The target was a YARHG domain-containing protein from Cyanophyceae, possibly a single domain of a larger chain. The site was a mostly helical surface bordered by loops, and the binder was a nanobody, numbered here sequentially along its chain. Structures and binding outcomes alike came from computation, and none was measured in the laboratory.

Target sequence: MGYGWLSQRRITEAELDGRNALSLDLLRNAVFARHGRRFVNSTLQDYFNSQPWYTPRYNPEQFPARLLTPIERHNVDTILRYQERTGQRYF

Starting nanobody: DVQLQASGGGSVQAGGSLRLSCVASQNIVKKWVMGWYRQVPGSQRERVALIFHDYTEYAGSVEGRFTISRDNAKNSIYLQMNNLKPEDSAVYYCRAAKGKAYWGQGTQVTVSS

Computed backbone of the complex, before any changes:
């Protein structure tokens, strides 16, 4: 999956039901990966390096936060709120 | 150098089941991105399933019918294919990736009406 839908529409918390902690972390981080963010965590980096759509461009400390659109910020926040409510953190 | 050996293909009637196996030459299935792909002649390989730690992902066309799994002790991944359809006929390949991708030789699956 190229995760393009995370940039196209607002998601709901109900759409996150049934995902495990790793799935949620990968989904949230895919928003950043679509903009070329590299990751300090090697498990995250290994996953996104395996994705044909991923083109690394920015070290994490240099990633321009302004690249995230309002839809993307909403989706990151929605996933994070869901993870905080359910306690589902892999990383 | 990683080598992958896929097996378990064959011919079945529509509605039948098959189980594919892929054994890796090194201890990688626990941590690497592992997957199954398929290809019909004249088309690009398409991803069927992926397993990475406790995360799995499926192509929409096989979701609910196919299950990827692994056995870390045997350095192997599997694809359980249930309720097979003629459109599932293809050469199936296993893939292992950590930065670079490695491919197994294919195993033919043929589903008859």
């Amino acid at each position: 999956m190229g995760y393009g839908w995370l940039s196209q529409r607002r998601i709901t918390e109900a759409e996150l039901d049934g995902r495990n902690a790793l799935s949620l972390d990968l989904l949230r981080n895919a928003v950043f990966a679509r903009h070329g963010r590299r990751f300090v965590n090697s498990t995250l980096q290994d996953y996104f390096n395996s994705q044909p759509w991923y083109t690394p461009r920015y070290n994490p400390e240099q990633f321009p936060a302004r690249l995230l659109t309002p839809i993307e910020r909403h989706n990151v926040d929605t996933i994070l709120r869901y993870q905080e409510r359910t306690g589902q953190r892999y990383f | 150098d990683v080598q992958l050996q896929a097996s378990g293909g064959g011919s079945v009637q529509a509605g039948g089941s098959l189980r594919l196996s892929c054994v890796a030459s090194q201890n990688i299935v626990k941590k690497w991105v592992m997957g199954w792909y398929r290809q019909v002649p004249g088309s690009q390989r398409e991803r069927v399933a992926l397993i990475f730690h406790d995360y799995t992902e499926y192509a929409g066309s096989v979701e609910g019918r196919f299950t990827i799994s692994r056995d870390n002790a045997k350095n192997s991944i599997y694809l359980q294919m249930n309720n097979l359809k003629p459109e599932d006929s293809a050469v199936y390949y296993c893939r292992a990736a950590k930065g670079k991708a490695y491919w197994g030789q294919g195993t033919q699956v043929t589903v008859s009406s």

At the outset, the nanobody's CDR2 loop covered the target's L22, S23, L26, T43 and Y47, and its backbone hydrogen-bonded to target N20. Binder V33 in CDR1 rested against target S50, while binder K98 in CDR3 formed a salt bridge with target D46. Every substitution below was made in the binder.

The first candidate carried Y55R, replacing a CDR2 tyrosine that lay across target L22, S23, L26 and Y47. It came out ahead in the prediction and became the current lead. The arginine still touched L26 and hydrogen-bonded to the target's Y3 and Y47. Its long side chain probably helped by pairing a greasy stem with a polar tip able to reach those tyrosines.

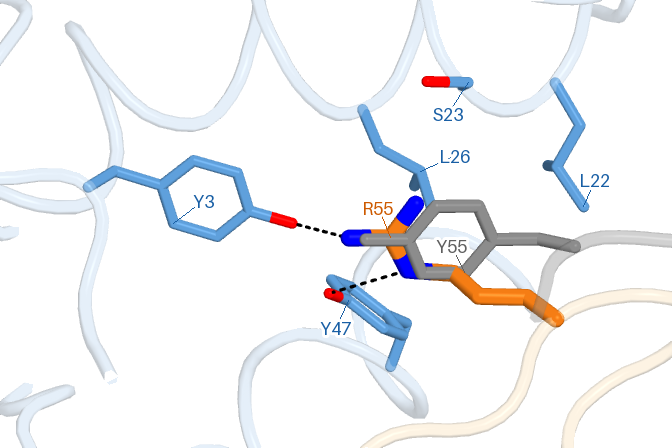
Y55R near target Y3, L22, S23, L26 and Y47, with the old side chain in gray, the new one in orange and target residues in blue. These views use one predicted model apiece and draw its polar contacts as dashes; the discussion ignores those that don't recur across predictions.

L50F/R55Q/R95S altered that arginine, a CDR2 leucine grazing target Y47, S50 and Q51, and a CDR3 arginine hydrogen-bonded to target S50. Predicted affinity was far lower, and the model could not place the binder reliably. Losing the arginines' hydrogen bonds may have mattered, but the substitutions could not be judged separately.

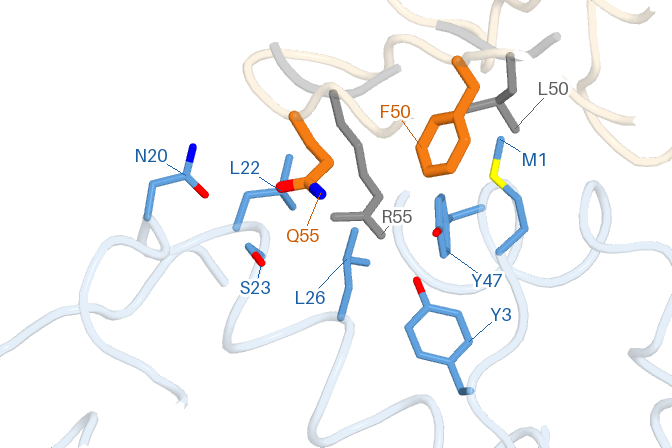
R55Q and L50F with target residues including Y3, L22, L26 and Y47.

R55P exchanged only the arginine that linked target Y3, L26 and Y47. It was predicted to destabilize the complex severely, leaving no trustworthy binding arrangement. Proline cannot make the same side-chain hydrogen bonds, and its rigid ring may also have distorted CDR2.

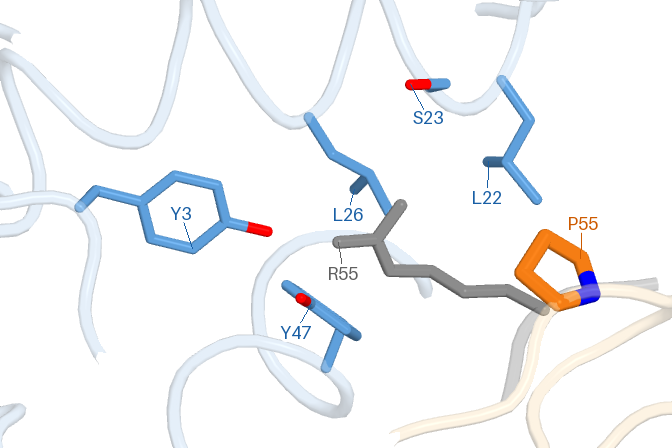
R55P, laid onto the earlier design's pose, beside target Y3, L26 and Y47.

R55V put a small, branched hydrophobe in place of the same arginine. This candidate came out behind in the prediction. Valine only brushed target L22 and L26, although binder F52 gained contact with L26. It was probably too short either to cover the patch or to reach the tyrosines.

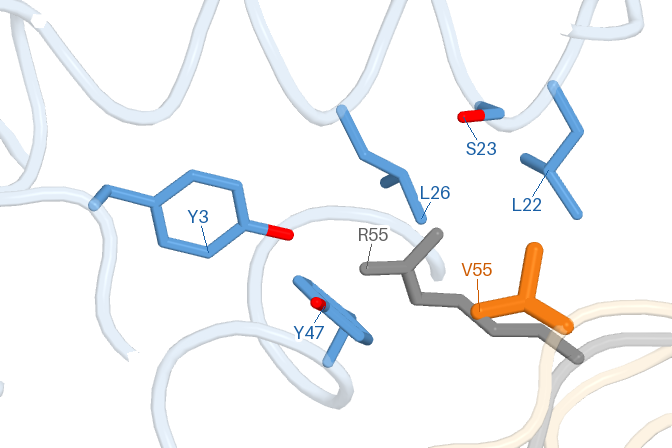
R55V among target Y3, L22, S23, L26 and Y47.

F52I changed the CDR2 phenylalanine seated against target L22, T43 and Y47. Predicted affinity was much lower. Isoleucine kept L22 and Y47 but lost T43, and binder R55 no longer hydrogen-bonded to Y47. In this version of the loop, the ring may have both filled space and supported the nearby arginine.

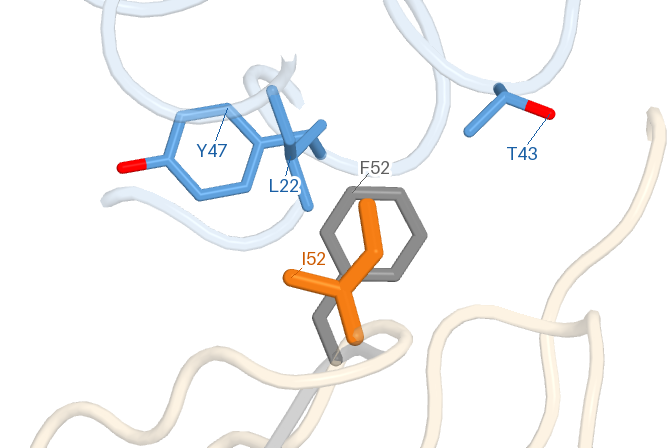
F52I facing target L22, T43 and Y47.

F52T placed threonine at the same position over target L22, T43 and Y47. The candidate fell far behind in the prediction, with no dependable docking. A small, partly polar side chain presumably left too much of this largely nonpolar surface uncovered.

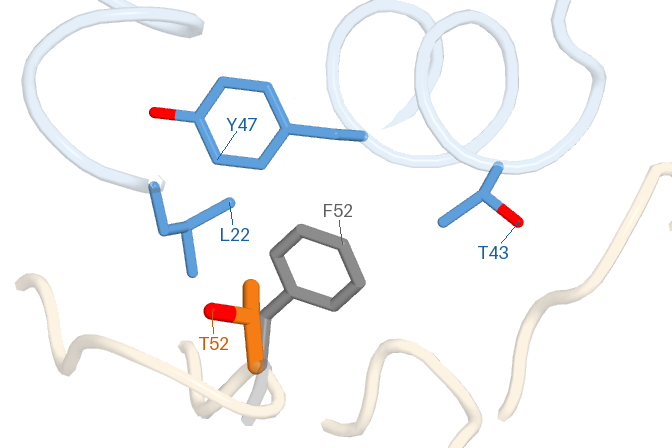
F52T, laid onto the earlier design's pose, with target L22, T43 and Y47.

Y58V/K98P/G99S involved a CDR2 tyrosine without steady target contact, a CDR3 lysine now only skimming target S42, T43 and D46, and a glycine whose backbone hydrogen-bonded to D46. The set was predicted to destabilize the complex strongly. Serine kept the backbone bond and proline grazed D46, but binder R55 lost its bond to target Y47. Stiffening CDR3 was a possible cause, though no single substitution could be blamed.

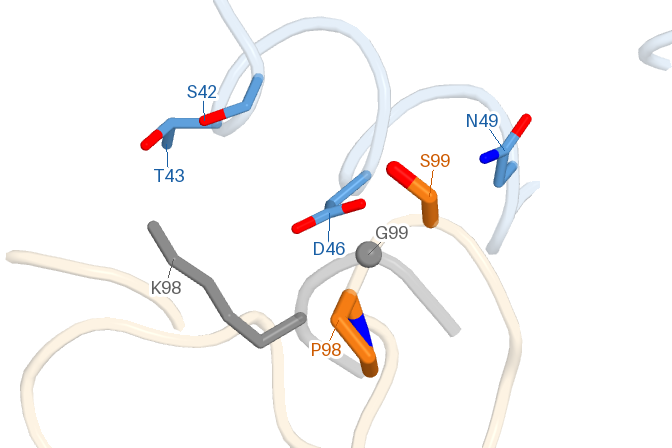
G99S and K98P near target S42, T43, D46 and N49.

H53R replaced a CDR2 histidine that touched target L22 and Y90 and hydrogen-bonded to the latter. Predicted affinity was higher, making this the current lead. Arginine kept the L22 contact and the bond to Y90. No new partner explained the gain, although a longer, more flexible donor may have met Y90 at a better angle.

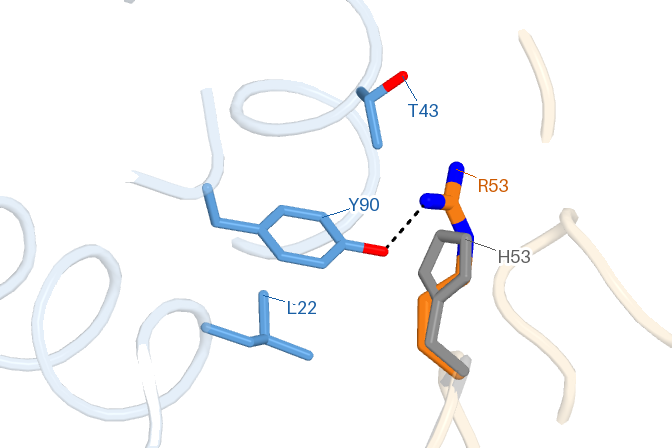
H53R between target L22, T43 and Y90.

F52L/R55F/A97Y changed the phenylalanine over target L22, T43 and Y47, the arginine bonded to target Y3 and Y47, and a CDR3 alanine that scarcely reached target D46 and S50. The combination was predicted to stabilize the complex and took over as the current lead. Binder L52 lay against T43 and Y47, F55 covered L22, S23, L26 and Y47, and Y97 met D46 and N49, hydrogen-bonding to N49. Binder R47 in the framework also gained a bond to target Q51, and binder R53 one to T43. Broader coverage by the aromatic rings was a plausible explanation, but the credit belonged to the set as a whole.

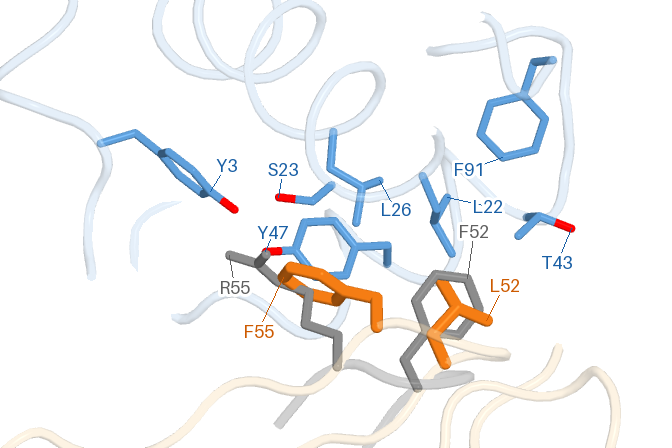
R55F and F52L with target residues including L22, S23, L26, T43 and Y47.

E57M replaced a CDR2 glutamate that leaned on target Y47 and hydrogen-bonded to it and to target Q51. Predicted affinity was lower. Methionine touched target M1 and Y47 but made neither bond, and binder Y97 lost its bond to target N49. Nonpolar contact apparently could not replace the carboxylate's interactions.

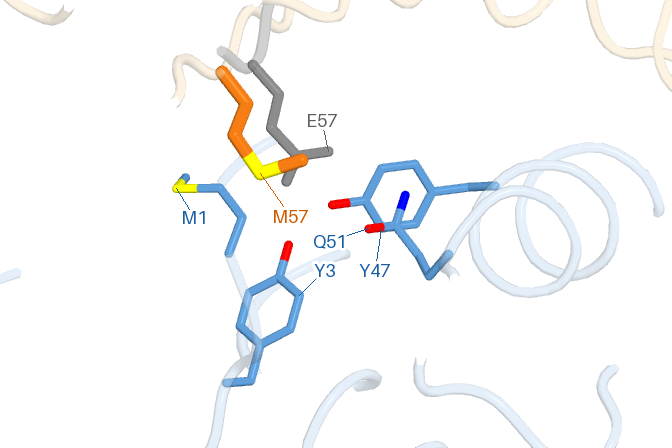
E57M beside target M1, Y3, Y47 and Q51.

E57I tried a branched side chain in place of that glutamate and its bonds to target Y47 and Q51. It came out far behind in the prediction. Isoleucine made only glancing contacts, while binder R53 and D54 lost their bonds to target T43 and N20, respectively. Besides lacking a hydrogen-bond acceptor, it may have shifted the seating of CDR2.

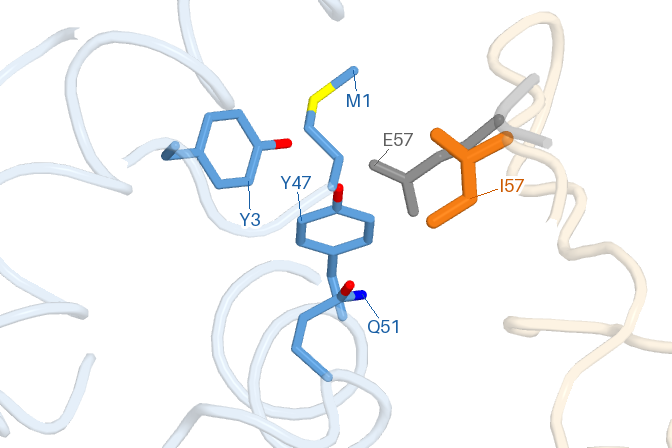
E57I beside target M1, Y3, Y47 and Q51.

F55Y added a hydroxyl to the ring covering target L22, S23, L26 and Y47. Predicted affinity was essentially unchanged, so the current lead was retained. Tyrosine touched the same residues, suggesting that the ring did the work and the hydroxyl added little.

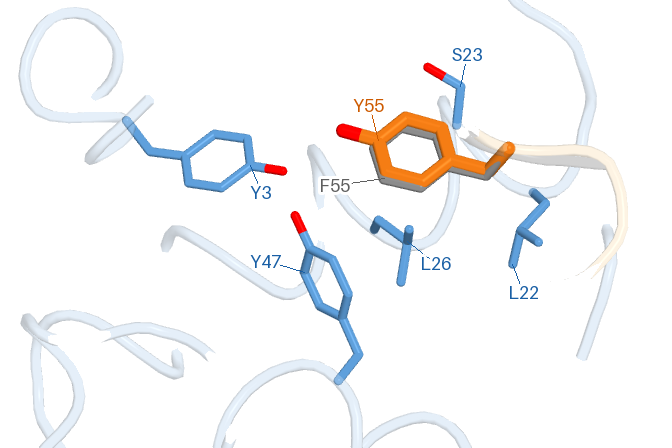
F55Y over target L22, S23, L26 and Y47.

Y58H altered a tyrosine that made only marginal contact with target M1. The candidate came out level in the prediction and was not adopted. Histidine was equally distant from M1, as expected of a position at the edge of the interface.

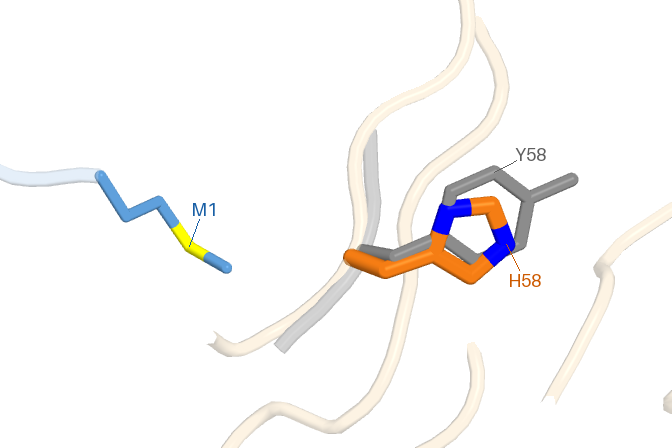
Y58H near target M1.

L52F/D54E/Y97S changed the leucine against target T43 and Y47, the aspartate whose backbone bonded to target N20, and the tyrosine engaging target D46 and N49. Predicted affinity was far lower. Phenylalanine and glutamate preserved the old contacts, and glutamate added target Y90, but serine merely grazed target S50. Binder R47 also lost its bond to the S50 backbone, and binder E57 its bond to target Y47. Removing the large side chain at 97 was a likely contributor, though it was not tested alone.

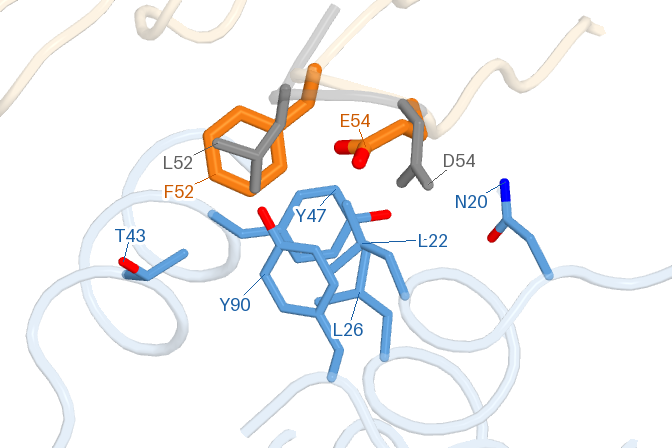
L52F and D54E with target N20, L22, L26, T43, Y47 and Y90.

R95N shortened the CDR3 arginine hydrogen-bonded to target S50. The prediction hardly moved, and the current lead stood. Asparagine had no steady partner, and binder Y97 and K98 lost their bonds to target N49 and S42. New contacts from binder V33, L52 and Y97 may have compensated, so the arginine appeared dispensable here.

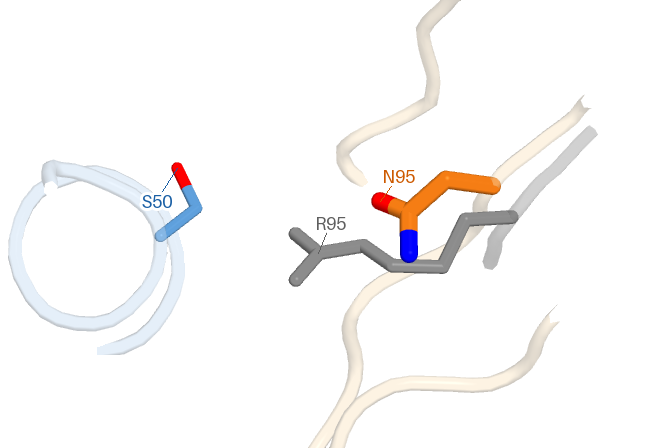
R95N near target S50.

L50Y enlarged the CDR2 leucine resting on target Y47. It was predicted to destabilize the complex. Tyrosine reached target Y47 and Q51 and bonded to the backbone of target S50, but binder R47 lost its own bond to that backbone, and binder E57 no longer leaned on Y47. The larger ring probably made its contacts at its neighbors' expense.

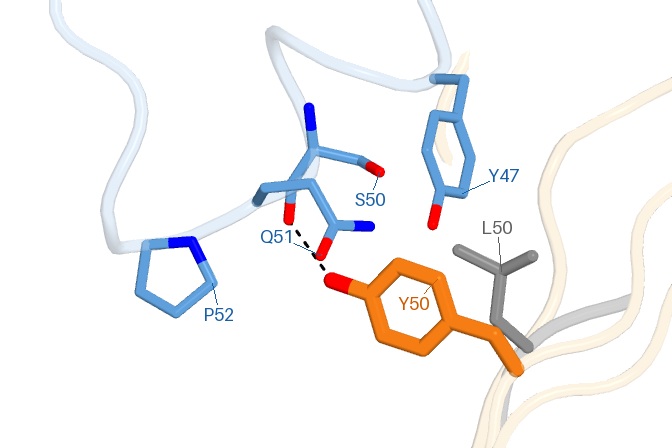
Binder L50Y with target Y47, S50, Q51 and P52.

F55M substituted a flexible chain for the ring spanning target L22, S23, L26 and Y47. This candidate finished far behind in the prediction. Methionine kept all but S23, yet binder R53 and D54 lost their bonds to target T43 and N20. Hydrophobicity alone seemed insufficient, and a flat ring may have held this stretch of CDR2 in place.

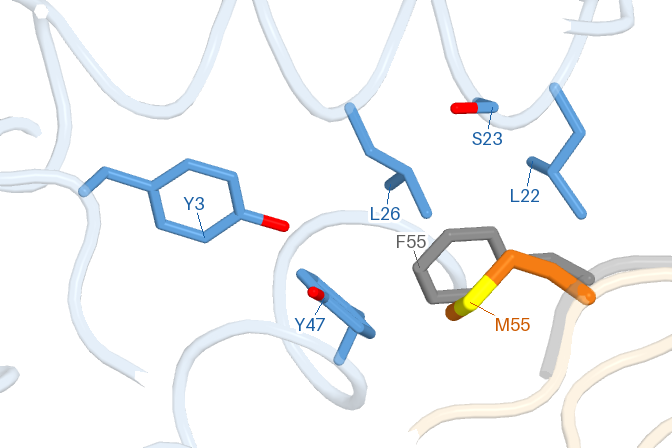
F55M over target L22, S23, L26 and Y47.

K98N replaced a lysine that, in the current lead, hydrogen-bonded to target S42 and formed a salt bridge with target D46. Predicted affinity stayed about the same, and the substitution was not kept. Asparagine only brushed D46. The charge pair may have been worth little because water competes well for exposed charges.

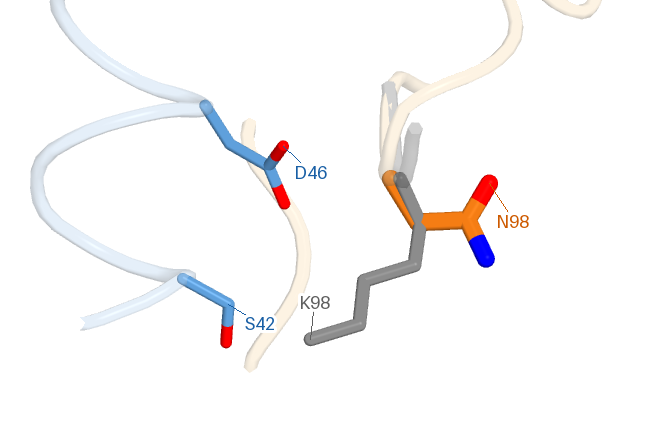
K98N near target S42 and D46.

L52I exchanged the leucine against target T43 and Y47 for its isomer. It neither stabilized nor destabilized the predicted complex appreciably, leaving the current lead in place. Isoleucine kept both contacts, and binder R53 regained target L22. Since isoleucine had fared much worse than phenylalanine alongside R55, the needs of position 52 probably depended on its neighbors, perhaps on F55 now covering L22.

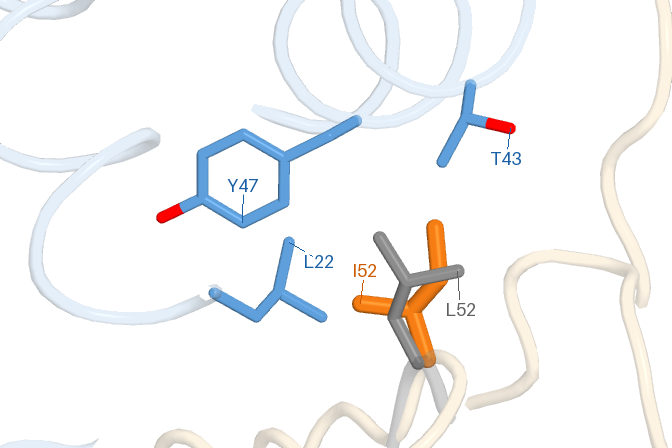
L52I facing target L22, T43 and Y47.

The best design overall was therefore the candidate produced by F52L/R55F/A97Y, which differed from the starting nanobody by F52L/H53R/Y55F/A97Y. It came out far ahead of the start in the prediction, and its interface was modelled with confidence.

Final nanobody: DVQLQASGGGSVQAGGSLRLSCVASQNIVKKWVMGWYRQVPGSQRERVALILRDFTEYAGSVEGRFTISRDNAKNSIYLQMNNLKPEDSAVYYCRAYKGKAYWGQGTQVTVSS

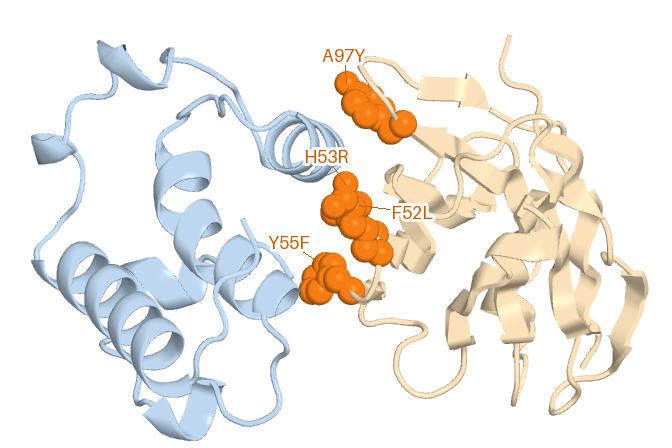
The whole final complex, with the target in pale blue, the binder in pale orange and the side chains that differ from the start as orange spheres.

Taken together, the predictions favored a binder whose CDR2 covered the target's L22, L26, T43 and Y47 and secured the edges of that patch with hydrogen bonds. Binder position 55 needed a large side chain: phenylalanine and tyrosine were equivalent in the final setting, while arginine had outperformed tyrosine in the starting one. Position 52 suited a sizeable hydrophobe, with leucine or isoleucine serving alongside F55. The preferred polar residues were arginine at 53, reaching target Y90 and T43, and glutamate at 57, bonding to target Y47 and Q51. Tyrosine at 97, against target D46 and N49, belonged to the favored combination, although its own share was never isolated.

Binder positions 58, 95 and 98 each tolerated the single substitution tried there. The predictions argued against proline, valine or methionine at 55, threonine at 52, nonpolar replacements at 57 and tyrosine in place of leucine at 50, where new contacts came with the loss of existing ones.